# Shaping a helical minibinder against a lipocalin-like protein

The starting design is a 91-residue minibinder with three helices, and its target is a lipocalin-like domain-containing protein from Cytophagales.

Target sequence: MILRNKLPLALSVLMVACSAAATSPEEARDFLVAVPEWTISEVYVNDALSFKDGKEVANFGGVSFNRYMASVQFRPDGAFVGKYSDREAATILHWEVDQAQKAIIVTAADSSQAERSGWVIAPRSVEPESFEMTTETAAFDYPRVTRILLKFKKKE

Starting binder: MSDDFDREIDRAKELVLKLAKRIENYMENNDLSDEEKDKLEDILDQAFALLAFLQAMRFDSNSEFLEEIDEQYAKIRQKLQEVIDEIEEEQ

Here is the predicted structure of the unmutated complex.
């Protein structure tokens, strides 16, 4: 029995929306630095939406999440500039490419800290006009994940 | 000052984690209705939300966060005690 090779090219039409995402940590770095200022668009706490487009959507039993970085900047010298509100002074953190994780990490400015708990940015989440960053997963004996995910957009 | 803040964050994480483990142990060791389980799961979700918050706040040396964390922990602990008292009265 001969298998008829009539696989039409039309079936490949479902391929991809063009992926604008970075393909390396270095490309992600370049995208992050190229945007002068990023603004927060969404916040997720343990995978539940809590903030979207300027509005707090959930208040997990009274736990306040209004203290997330409203805007961030990635300076070429490794300074990460975070602002929580228009009236607060900027918080200065450190960012770098971590080759072991193949990711961009955001940590305390004092690199002598014993534990490097912080934010992680996967290159595949980084596009010219948006990116995500997450806290590290907490180490628990339980199956629950404790994570905050922030989504940013290019400031218009 | 940053060493004191990091220690207080670590202490708070330990307290909240112990509370979460206590809730899960209670649910495992007691025969609970679906409604009772749902109440305890809601409190457990609040505890895990507070843990996620503590993970994110390690970089902020603002003592106002420590006061907010202590308040939220106390509220969660009080809610848990009220639910447990209610469950044990109904037996």
């Amino acid at each position: 029995m001969i298998l008829r090779n009539k696989l039409p090219l039309a079936l490949s039409v479902l391929m991809v929306a063009c992926s604008a995402a970075a393909t390396s940590p270095e490309e992600a770095r370049d995208f992050l630095v190229a945007v002068p200022e990023w603004t927060i668009s969404e916040v997720y706490v343990n995978d539940a939406l809590s903030f979207k487009d300027g509005k707090e959507v959930a208040n997990f039993g009274g736990v306040s999440f209004n203290r997330y970085m409203a805007s961030v900047q990635f300076r070429p010298d490794g300074a990460f500039v975070g602002k929580y509100s228009d009236r607060e002074a900027a918080t200065i953190l450190h960012w770098e490419v971590d080759q072991a994780q193949k990711a961009i990490i955001v940590t305390a400015a004092d690199s002598s800290q014993a534990e490097r708990s912080g934010w992680v940015i996967a290159p595949r989440s980084v596009e010219p006009e948006s990116f995500e960053m997450t806290t590290e997963t907490a180490a628990f004996d339980y199956p629950r994940v404790t994570r905050i995910l922030l989504k940013f957009k290019k400031k218009e | 000052m940053s060493d004191d803040f990091d220690r207080e964050i670590d202490r708070a994480k330990e307290l909240v984690l112990k509370l979460a483990k206590r809730i899960e142990n209670y649910m495992e060791n007691n025969d609970l209705s679906d409604e009772e389980k749902d109440k305890l799961e809601d409190i457990l979700d609040q505890a895990f939300a507070l843990l996620a918050f503590l993970q994110a706040m390690r970089f902020d040396s603002n003592s106002e966060f420590l006061e907010e964390i202590d308040e939220q922990y106390a509220k969660i602990r009080q809610k848990l005690q009220e639910v447990i008292d209610e469950i044990e009265e109904e037996q």

Helix 2 makes most of the contact, lying across the target's strands and loops. Helix 1 meets the target's Phe140 and Tyr142, while helix 3 reaches the loop from target Gly62 to Arg67. All structures and binding effects here are computed, not measured. Each round applies its swaps to the template, meaning the best design so far.

Round 1. Leu17Ile/Arg22Lys, both in helix 1, is predicted to bind worse. Leu17 rests on the target's Phe140 and Tyr142, while Arg22 has no lasting partner. The variant cannot be placed reliably on the target, so the contacts do not reveal why these conservative swaps cost anything. The template stays.

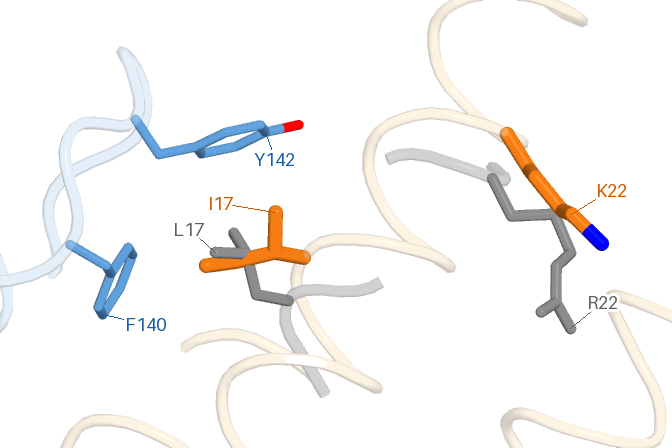
Leu17Ile/Arg22Lys near target Phe140 and Tyr142, with old side chains in gray, new ones in orange and target residues in blue. Throughout, dashed lines are the polar contacts of just the one model drawn; the text follows the consensus of the predictions, so the two can differ.

Round 2. Glu68Tyr, in helix 3, brings a large predicted loss and is dropped. The glutamate only grazes target Ser64, and the tyrosine variant has no dependable docking position. A bulky ring may be hard to fit beside this loop.

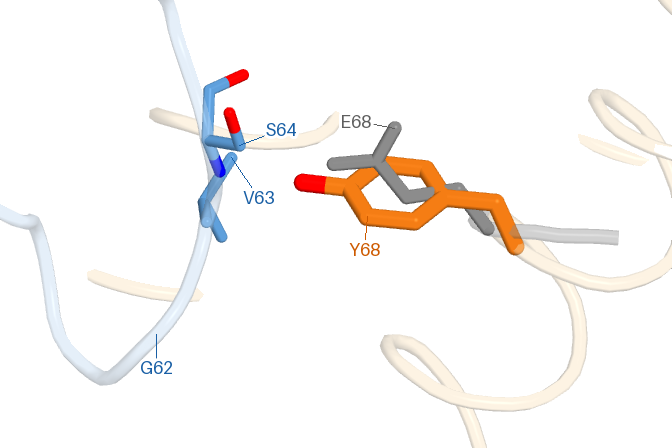
Glu68Tyr, laid onto the earlier design's pose, with target Gly62, Val63 and Ser64.

Round 3. With Asp45Leu/Ala56Gly in helix 2, predicted affinity falls. In the template, which is kept, Asp45 forms a salt bridge with target Arg144 and Ala56 sits against target Trp119. Leucine cannot pair with a charge, and glycine removes a methyl group and tends to loosen helices. Either could be responsible, and the variant's placement is uncertain.

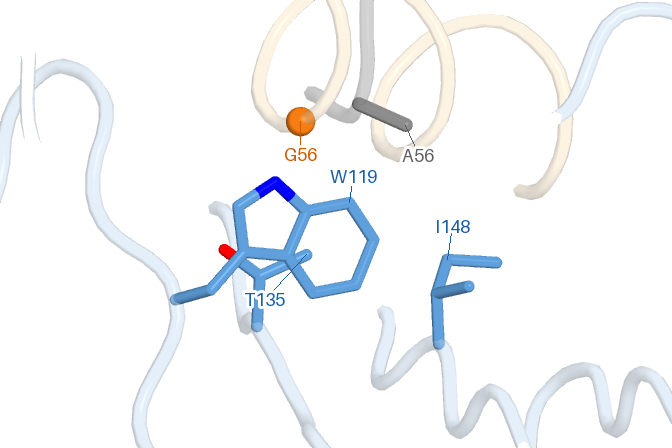
Ala56Gly with target Trp119, Thr135 and Ile148.

Round 4. Asn62Leu, in the loop between helices 2 and 3, is predicted to be strongly deleterious and is discarded. Asn62 has no consistent target contact, yet the leucine variant finds no convincing fit. Perhaps this loop needs a polar side chain for its shape or its surroundings.

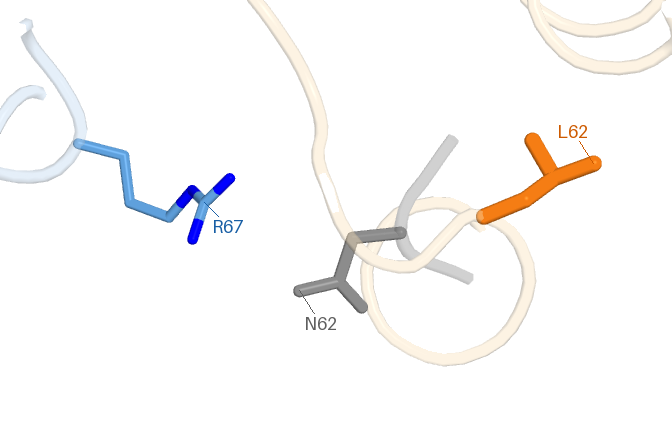
Asn62Leu, laid onto the earlier design's pose, with target Arg67.

Round 5. Ala52Asn/Phe65Gln makes the modelled interaction much weaker. Ala52 in helix 2 nestles against target Thr146 and Ile148, and the binder's Phe65 in helix 3 leans on target Arg67. Both swaps put polar amides in place of nonpolar contacts, which may explain why no clear binding arrangement emerges. Neither is kept.

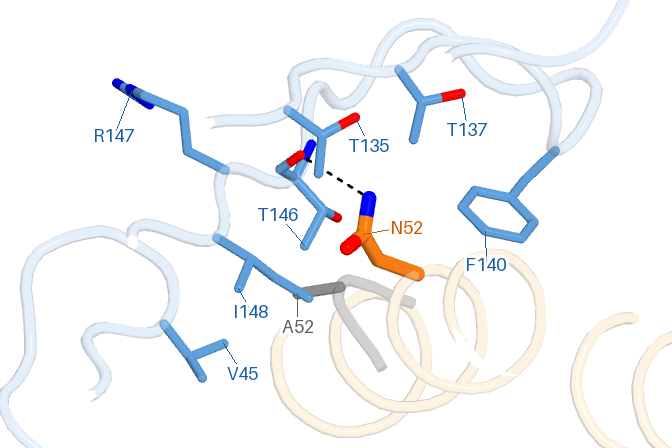
Ala52Asn with target Val45, Thr135, Thr137, Phe140, Thr146, Arg147 and Ile148.

Round 6. Ala49Val/Gln72Arg is predicted to bind far worse, leaving the template unchanged. Ala49 in helix 2 touches the target's Phe60 and Phe65. Gln72 in helix 3 hydrogen-bonds to the backbone of target Gly62 and lies against Val63. Both replacements are larger and might crowd this region, though the modelled complex is too uncertain to tell.

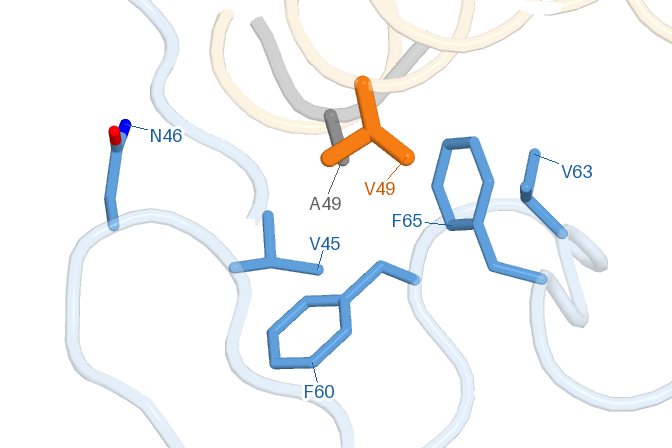
Ala49Val with target Val45, Asn46, Phe60, Val63 and Phe65.

Round 7. Asn62Asp, in the loop after helix 2, gives a predicted gain and becomes the template. Where asparagine had no regular partner, aspartate forms a salt bridge with target Arg87. Binder Ala56 also picks up contact with target Ile148. Unlike leucine, aspartate preserves the size and polarity of the original, and its charge probably suits the nearby arginines.

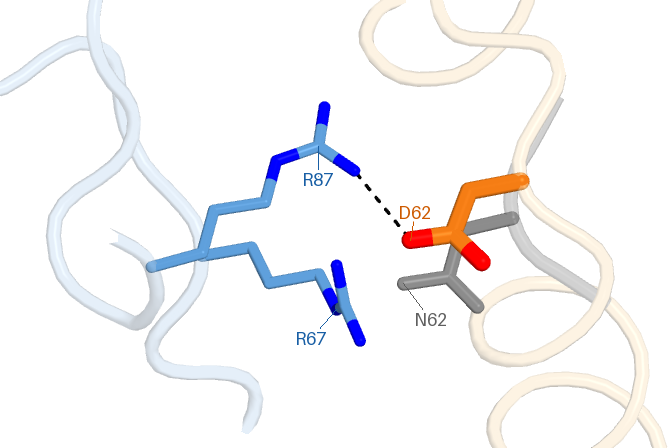
Asn62Asp with target Arg67 and Arg87.

Round 8. With Gln46Gly/Phe59Ile in helix 2, predicted affinity rises sharply, and both swaps are carried forward. Gln46 pressed on target Phe60, Gly61 and Val63, whereas glycine only brushes the first two. Binder Asp42 now hydrogen-bonds to the Gly61 backbone, suggesting that the missing side chain lets the loop come closer. Ile59 keeps the phenylalanine's contacts with target Ser117 and Gly118 and adds Trp119 and Thr135, while binder Gln55 bonds to the backbone of target Glu136. The contact between binder Ala56 and target Ile148 goes, as does binder Lys79's bond to Gly61. Neither swap can be credited alone.

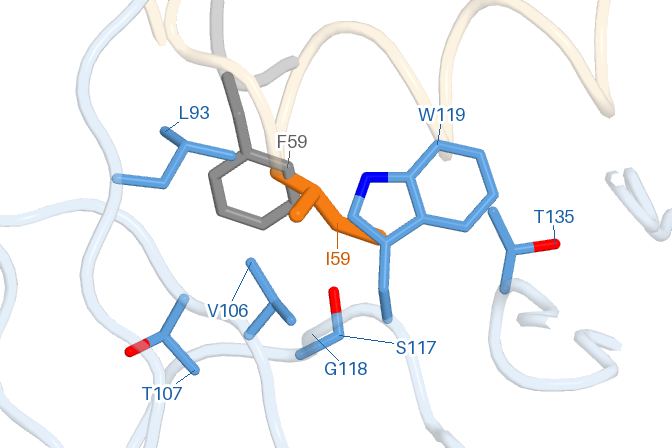
Phe59Ile with target Leu93, Val106, Thr107, Ser117, Gly118, Trp119 and Thr135.

Round 9. Glu24Pro/Ala52Glu produces a large predicted loss, so the template stands. Glu24 in helix 1 hydrogen-bonds to target Tyr142, and Ala52 in helix 2 fits against target Thr146, Arg147 and Ile148. Proline may disrupt its helix, while glutamate would push a charge into a close-fitting spot. The variant has no trustworthy bound structure to distinguish these possibilities.

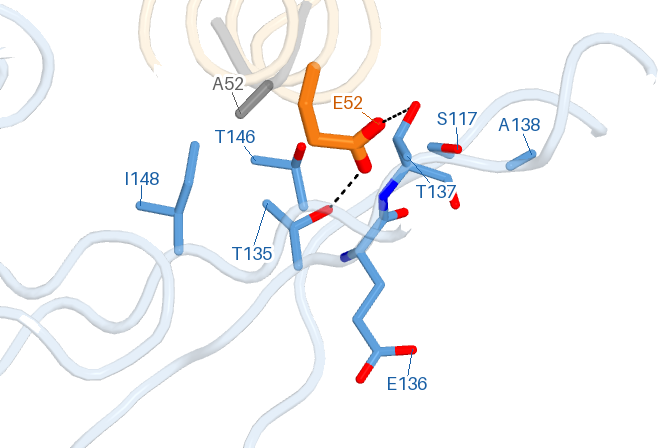
Ala52Glu with target Ser117, Thr135, Glu136, Thr137, Ala138, Thr146 and Ile148.

Round 10. After Ile43Asn in helix 2, the modelled interaction gets much weaker, and the swap is rejected. Isoleucine only skims target Gly61, and asparagine makes no stable contact. However, binder Asp42 loses a hydrogen bond to the Gly61 backbone, Gln55 leaves target Thr135, and binder Arg58 ends up near the like charge of target Arg116. Ile43 may matter indirectly, by holding the helix in position.

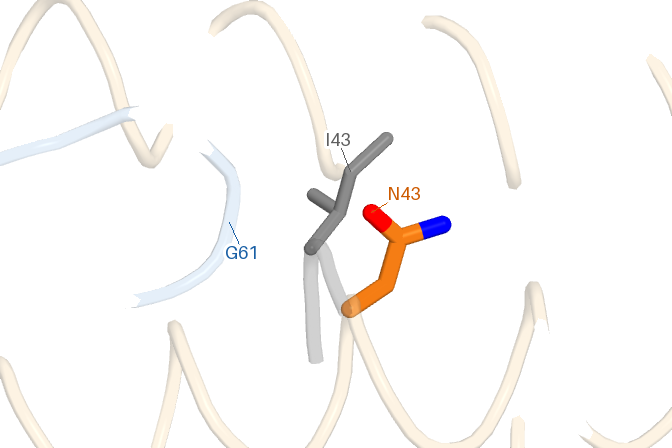
Ile43Asn with target Gly61.

Round 11. Asp60Phe/Glu64Asp is predicted to be highly deleterious and is set aside. Asp60, at the end of helix 2, hydrogen-bonds to target Tyr84 and Trp119, which a phenylalanine side chain cannot do. Glu64 in helix 3 pairs with target Arg87, and aspartate has less reach. Losing the hydrogen bonds is a plausible cause, but the variant's position is unresolved.

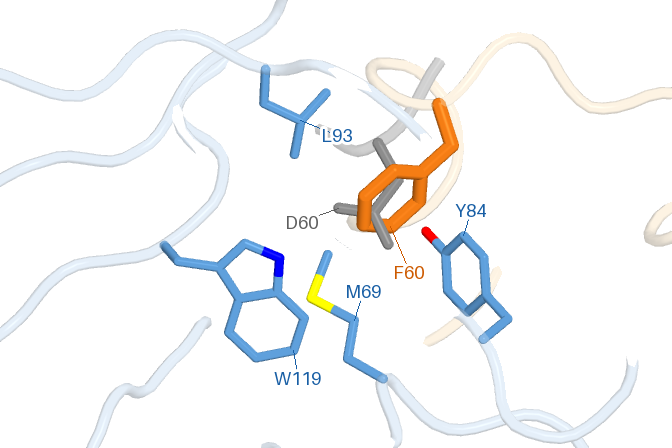
Asp60Phe with target Met69, Tyr84, Leu93 and Trp119.

Round 12. Ala20Pro/Ala49Asn lowers predicted affinity, and the template is retained. Pro20 in helix 1 meets target Tyr142 more fully than alanine did. Asn49 in helix 2 trades target Phe60 for Val45 and a hydrogen bond to Asn46. Meanwhile, binder Leu51 and Gln55 lose their packing against target Thr146 and Thr135, respectively. The new contacts may come at the price of a distorted or displaced helix.

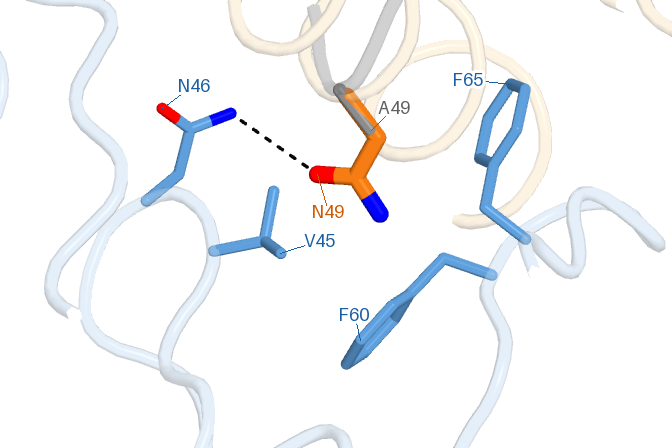
Ala49Asn with target Val45, Asn46, Phe60 and Phe65.

Round 13. Ser61Ala/Asp62Ser, in the loop after helix 2, is predicted to be neutral and is not adopted. A faint contact with target Ala108 and the salt bridge to Arg87 disappear. Binder Ile59 gains target Thr107 and Ala108, while other packing along helix 2 is lost. The bridge seems dispensable in this setting, where position 62 remains small and polar.

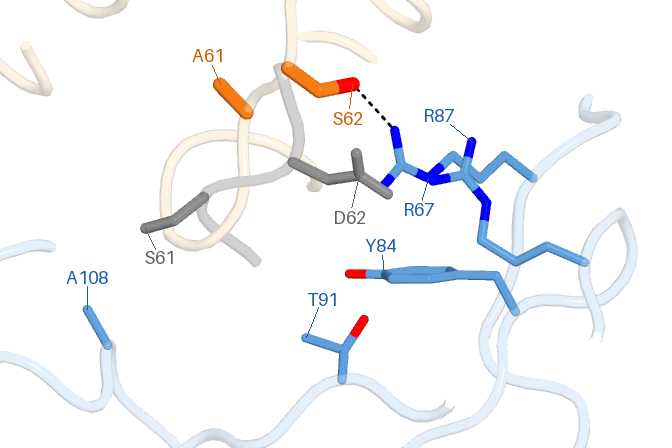
Ser61Ala/Asp62Ser with target Arg67, Tyr84, Arg87, Thr91 and Ala108.

Round 14. Ser61Arg/Glu64Lys is predicted to bind better and becomes the new template. The long Arg61 side chain reaches from the loop to lie against target Ala108, which serine hardly reached. Lys64 in helix 3 only glances off target Arg67, and the salt bridges from positions 62 and 64 to target Arg87 both go. The added packing may help, but the contacts do not fully explain the gain.

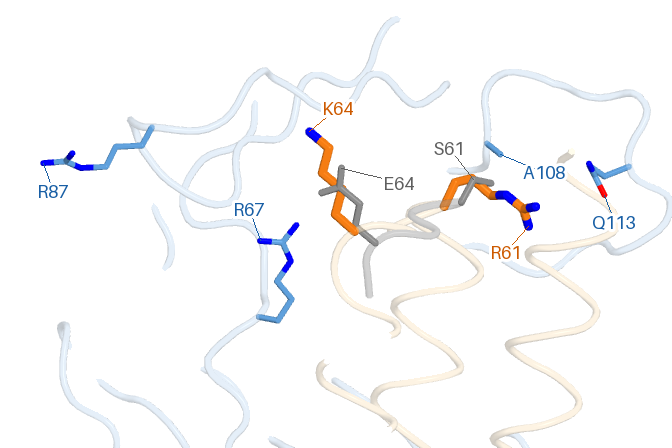
Ser61Arg/Glu64Lys with target Arg67, Arg87, Ala108 and Gln113.

Round 15. Asp45Glu/Asp60Glu, in helix 2, results in a predicted loss and is not kept. Glu45 fails to maintain the salt bridge to target Arg144, and binder Glu41 and Leu44 let go of that arginine too. Glu60 still hydrogen-bonds to target Tyr84 and Trp119 but no longer lies snugly against Tyr84. The charges are unchanged, so side-chain length probably matters at one or both sites.

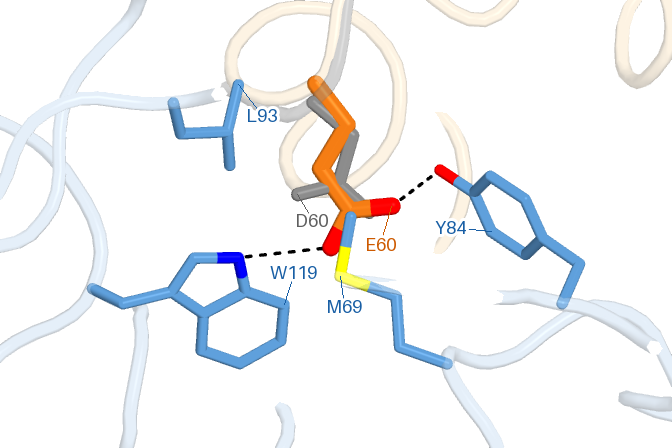
Asp60Glu with target Met69, Tyr84, Leu93 and Trp119.

Round 16. Phe48Tyr, in helix 2, leaves predicted affinity about level, and the template keeps its phenylalanine. Tyrosine preserves the backbone hydrogen bond to target Asn46 and the contacts with Arg144 and Thr146, and adds Pro143. Binder Leu17 and Leu51 come away from target Phe140, and Gln55 loses its bond to target Glu136, which may offset the addition.

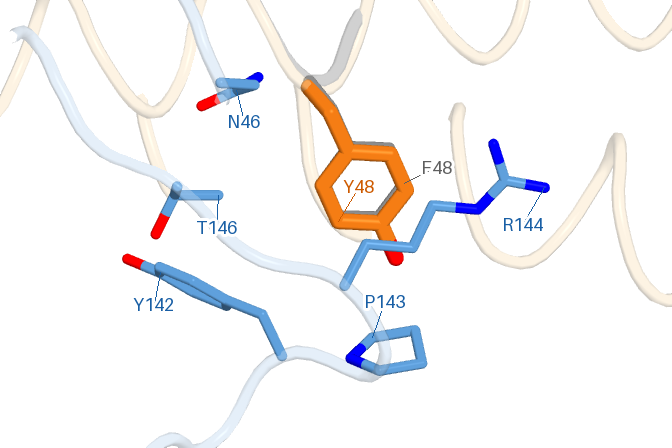
Phe48Tyr with target Asn46, Tyr142, Pro143, Arg144 and Thr146.

Round 17. Leu17Ile/Phe53Tyr shows no clear predicted gain or loss, so the template holds. Ile17 in helix 1 leaves target Phe140 and only grazes Tyr142. Tyr53 in helix 2 keeps target Phe65, adds Val45, Tyr68 and Ile148, and hydrogen-bonds to Tyr68 and the Phe65 backbone. The swaps may cancel, or both may matter little.

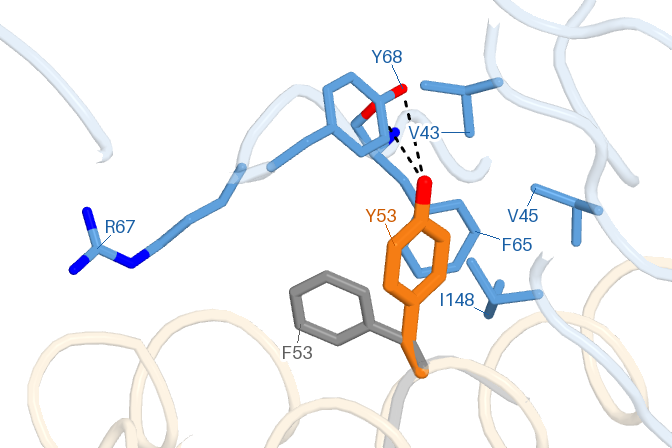
Phe53Tyr with target Val43, Val45, Phe65, Arg67, Tyr68 and Ile148.

Round 18. With Lys13His/Phe53Tyr, the modelled interaction is essentially unchanged, and neither swap is taken up. His13 in helix 1 gives up the lysine's contact with target Phe140. Tyr53 again reaches target Val45 and Ile148 alongside Phe65, but without the hydrogen bonds, suggesting that those are not dependable. Binder Asp62 also switches from target Arg67 to Arg87.

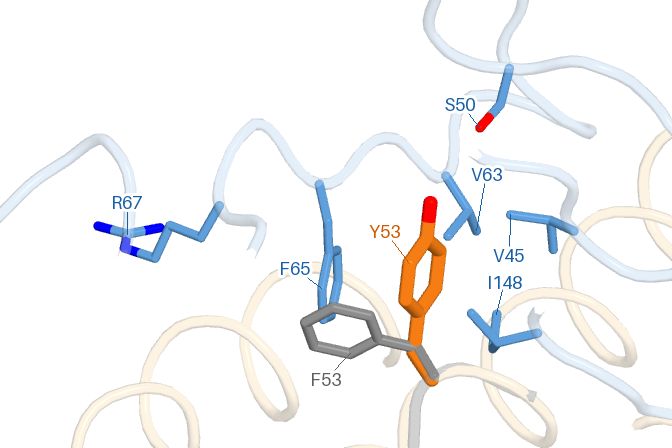
Phe53Tyr with target Val45, Ser50, Val63, Phe65, Arg67 and Ile148.

The best design is the one from round 14, carrying Gln46Gly/Phe59Ile/Ser61Arg/Asn62Asp/Glu64Lys. It is predicted to bind far better than the start, with a confidently modelled interface.

Final binder: MSDDFDREIDRAKELVLKLAKRIENYMENNDLSDEEKDKLEDILDGAFALLAFLQAMRIDRDSKFLEEIDEQYAKIRQKLQEVIDEIEEEQ

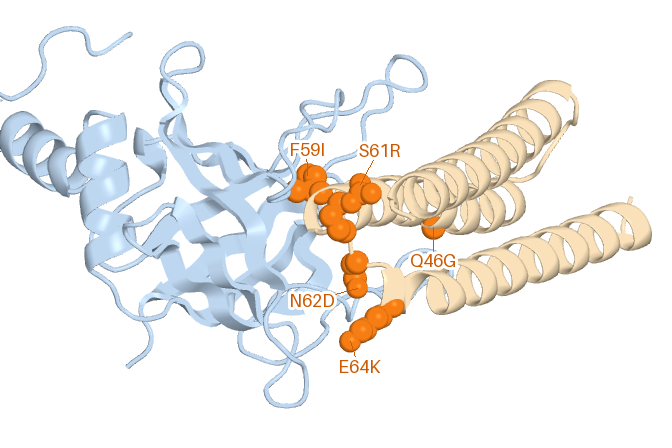
The whole final complex, with the target in pale blue, the binder in pale orange and side chains that differ from the start as orange spheres.

## What this target wants

The predictions favor an interface carried by helix 2. At one end, binder Glu41 and Asp45 pair with target Arg144, and Asp42 bonds to the backbone of target Gly61. At the other, binder Asp60 hydrogen-bonds to target Tyr84 and Trp119. Between them, aromatic rings suit positions 48 and 53, with no clear advantage for tyrosine. Alanine looks safest at 49, 52 and 56, although those positions were only changed alongside others. The largest predicted gain combines glycine at 46, beside the target's Phe60 loop, with isoleucine at 59, against its Trp119.

Beyond helix 2, the predictions favor a small polar residue at binder position 62, preferably aspartate, which in the final design pairs with target Arg67. They also favor Arg61 and Lys64 together.

The single swaps to avoid are asparagine at 43, leucine at 62 and tyrosine at 68, all predicted to be very costly even though the original residues have little or no target contact. Paired swaps also argue against prolines in helix 1, larger side chains at 49 and 52, and replacing the aspartates at 45 and 60, even with glutamate.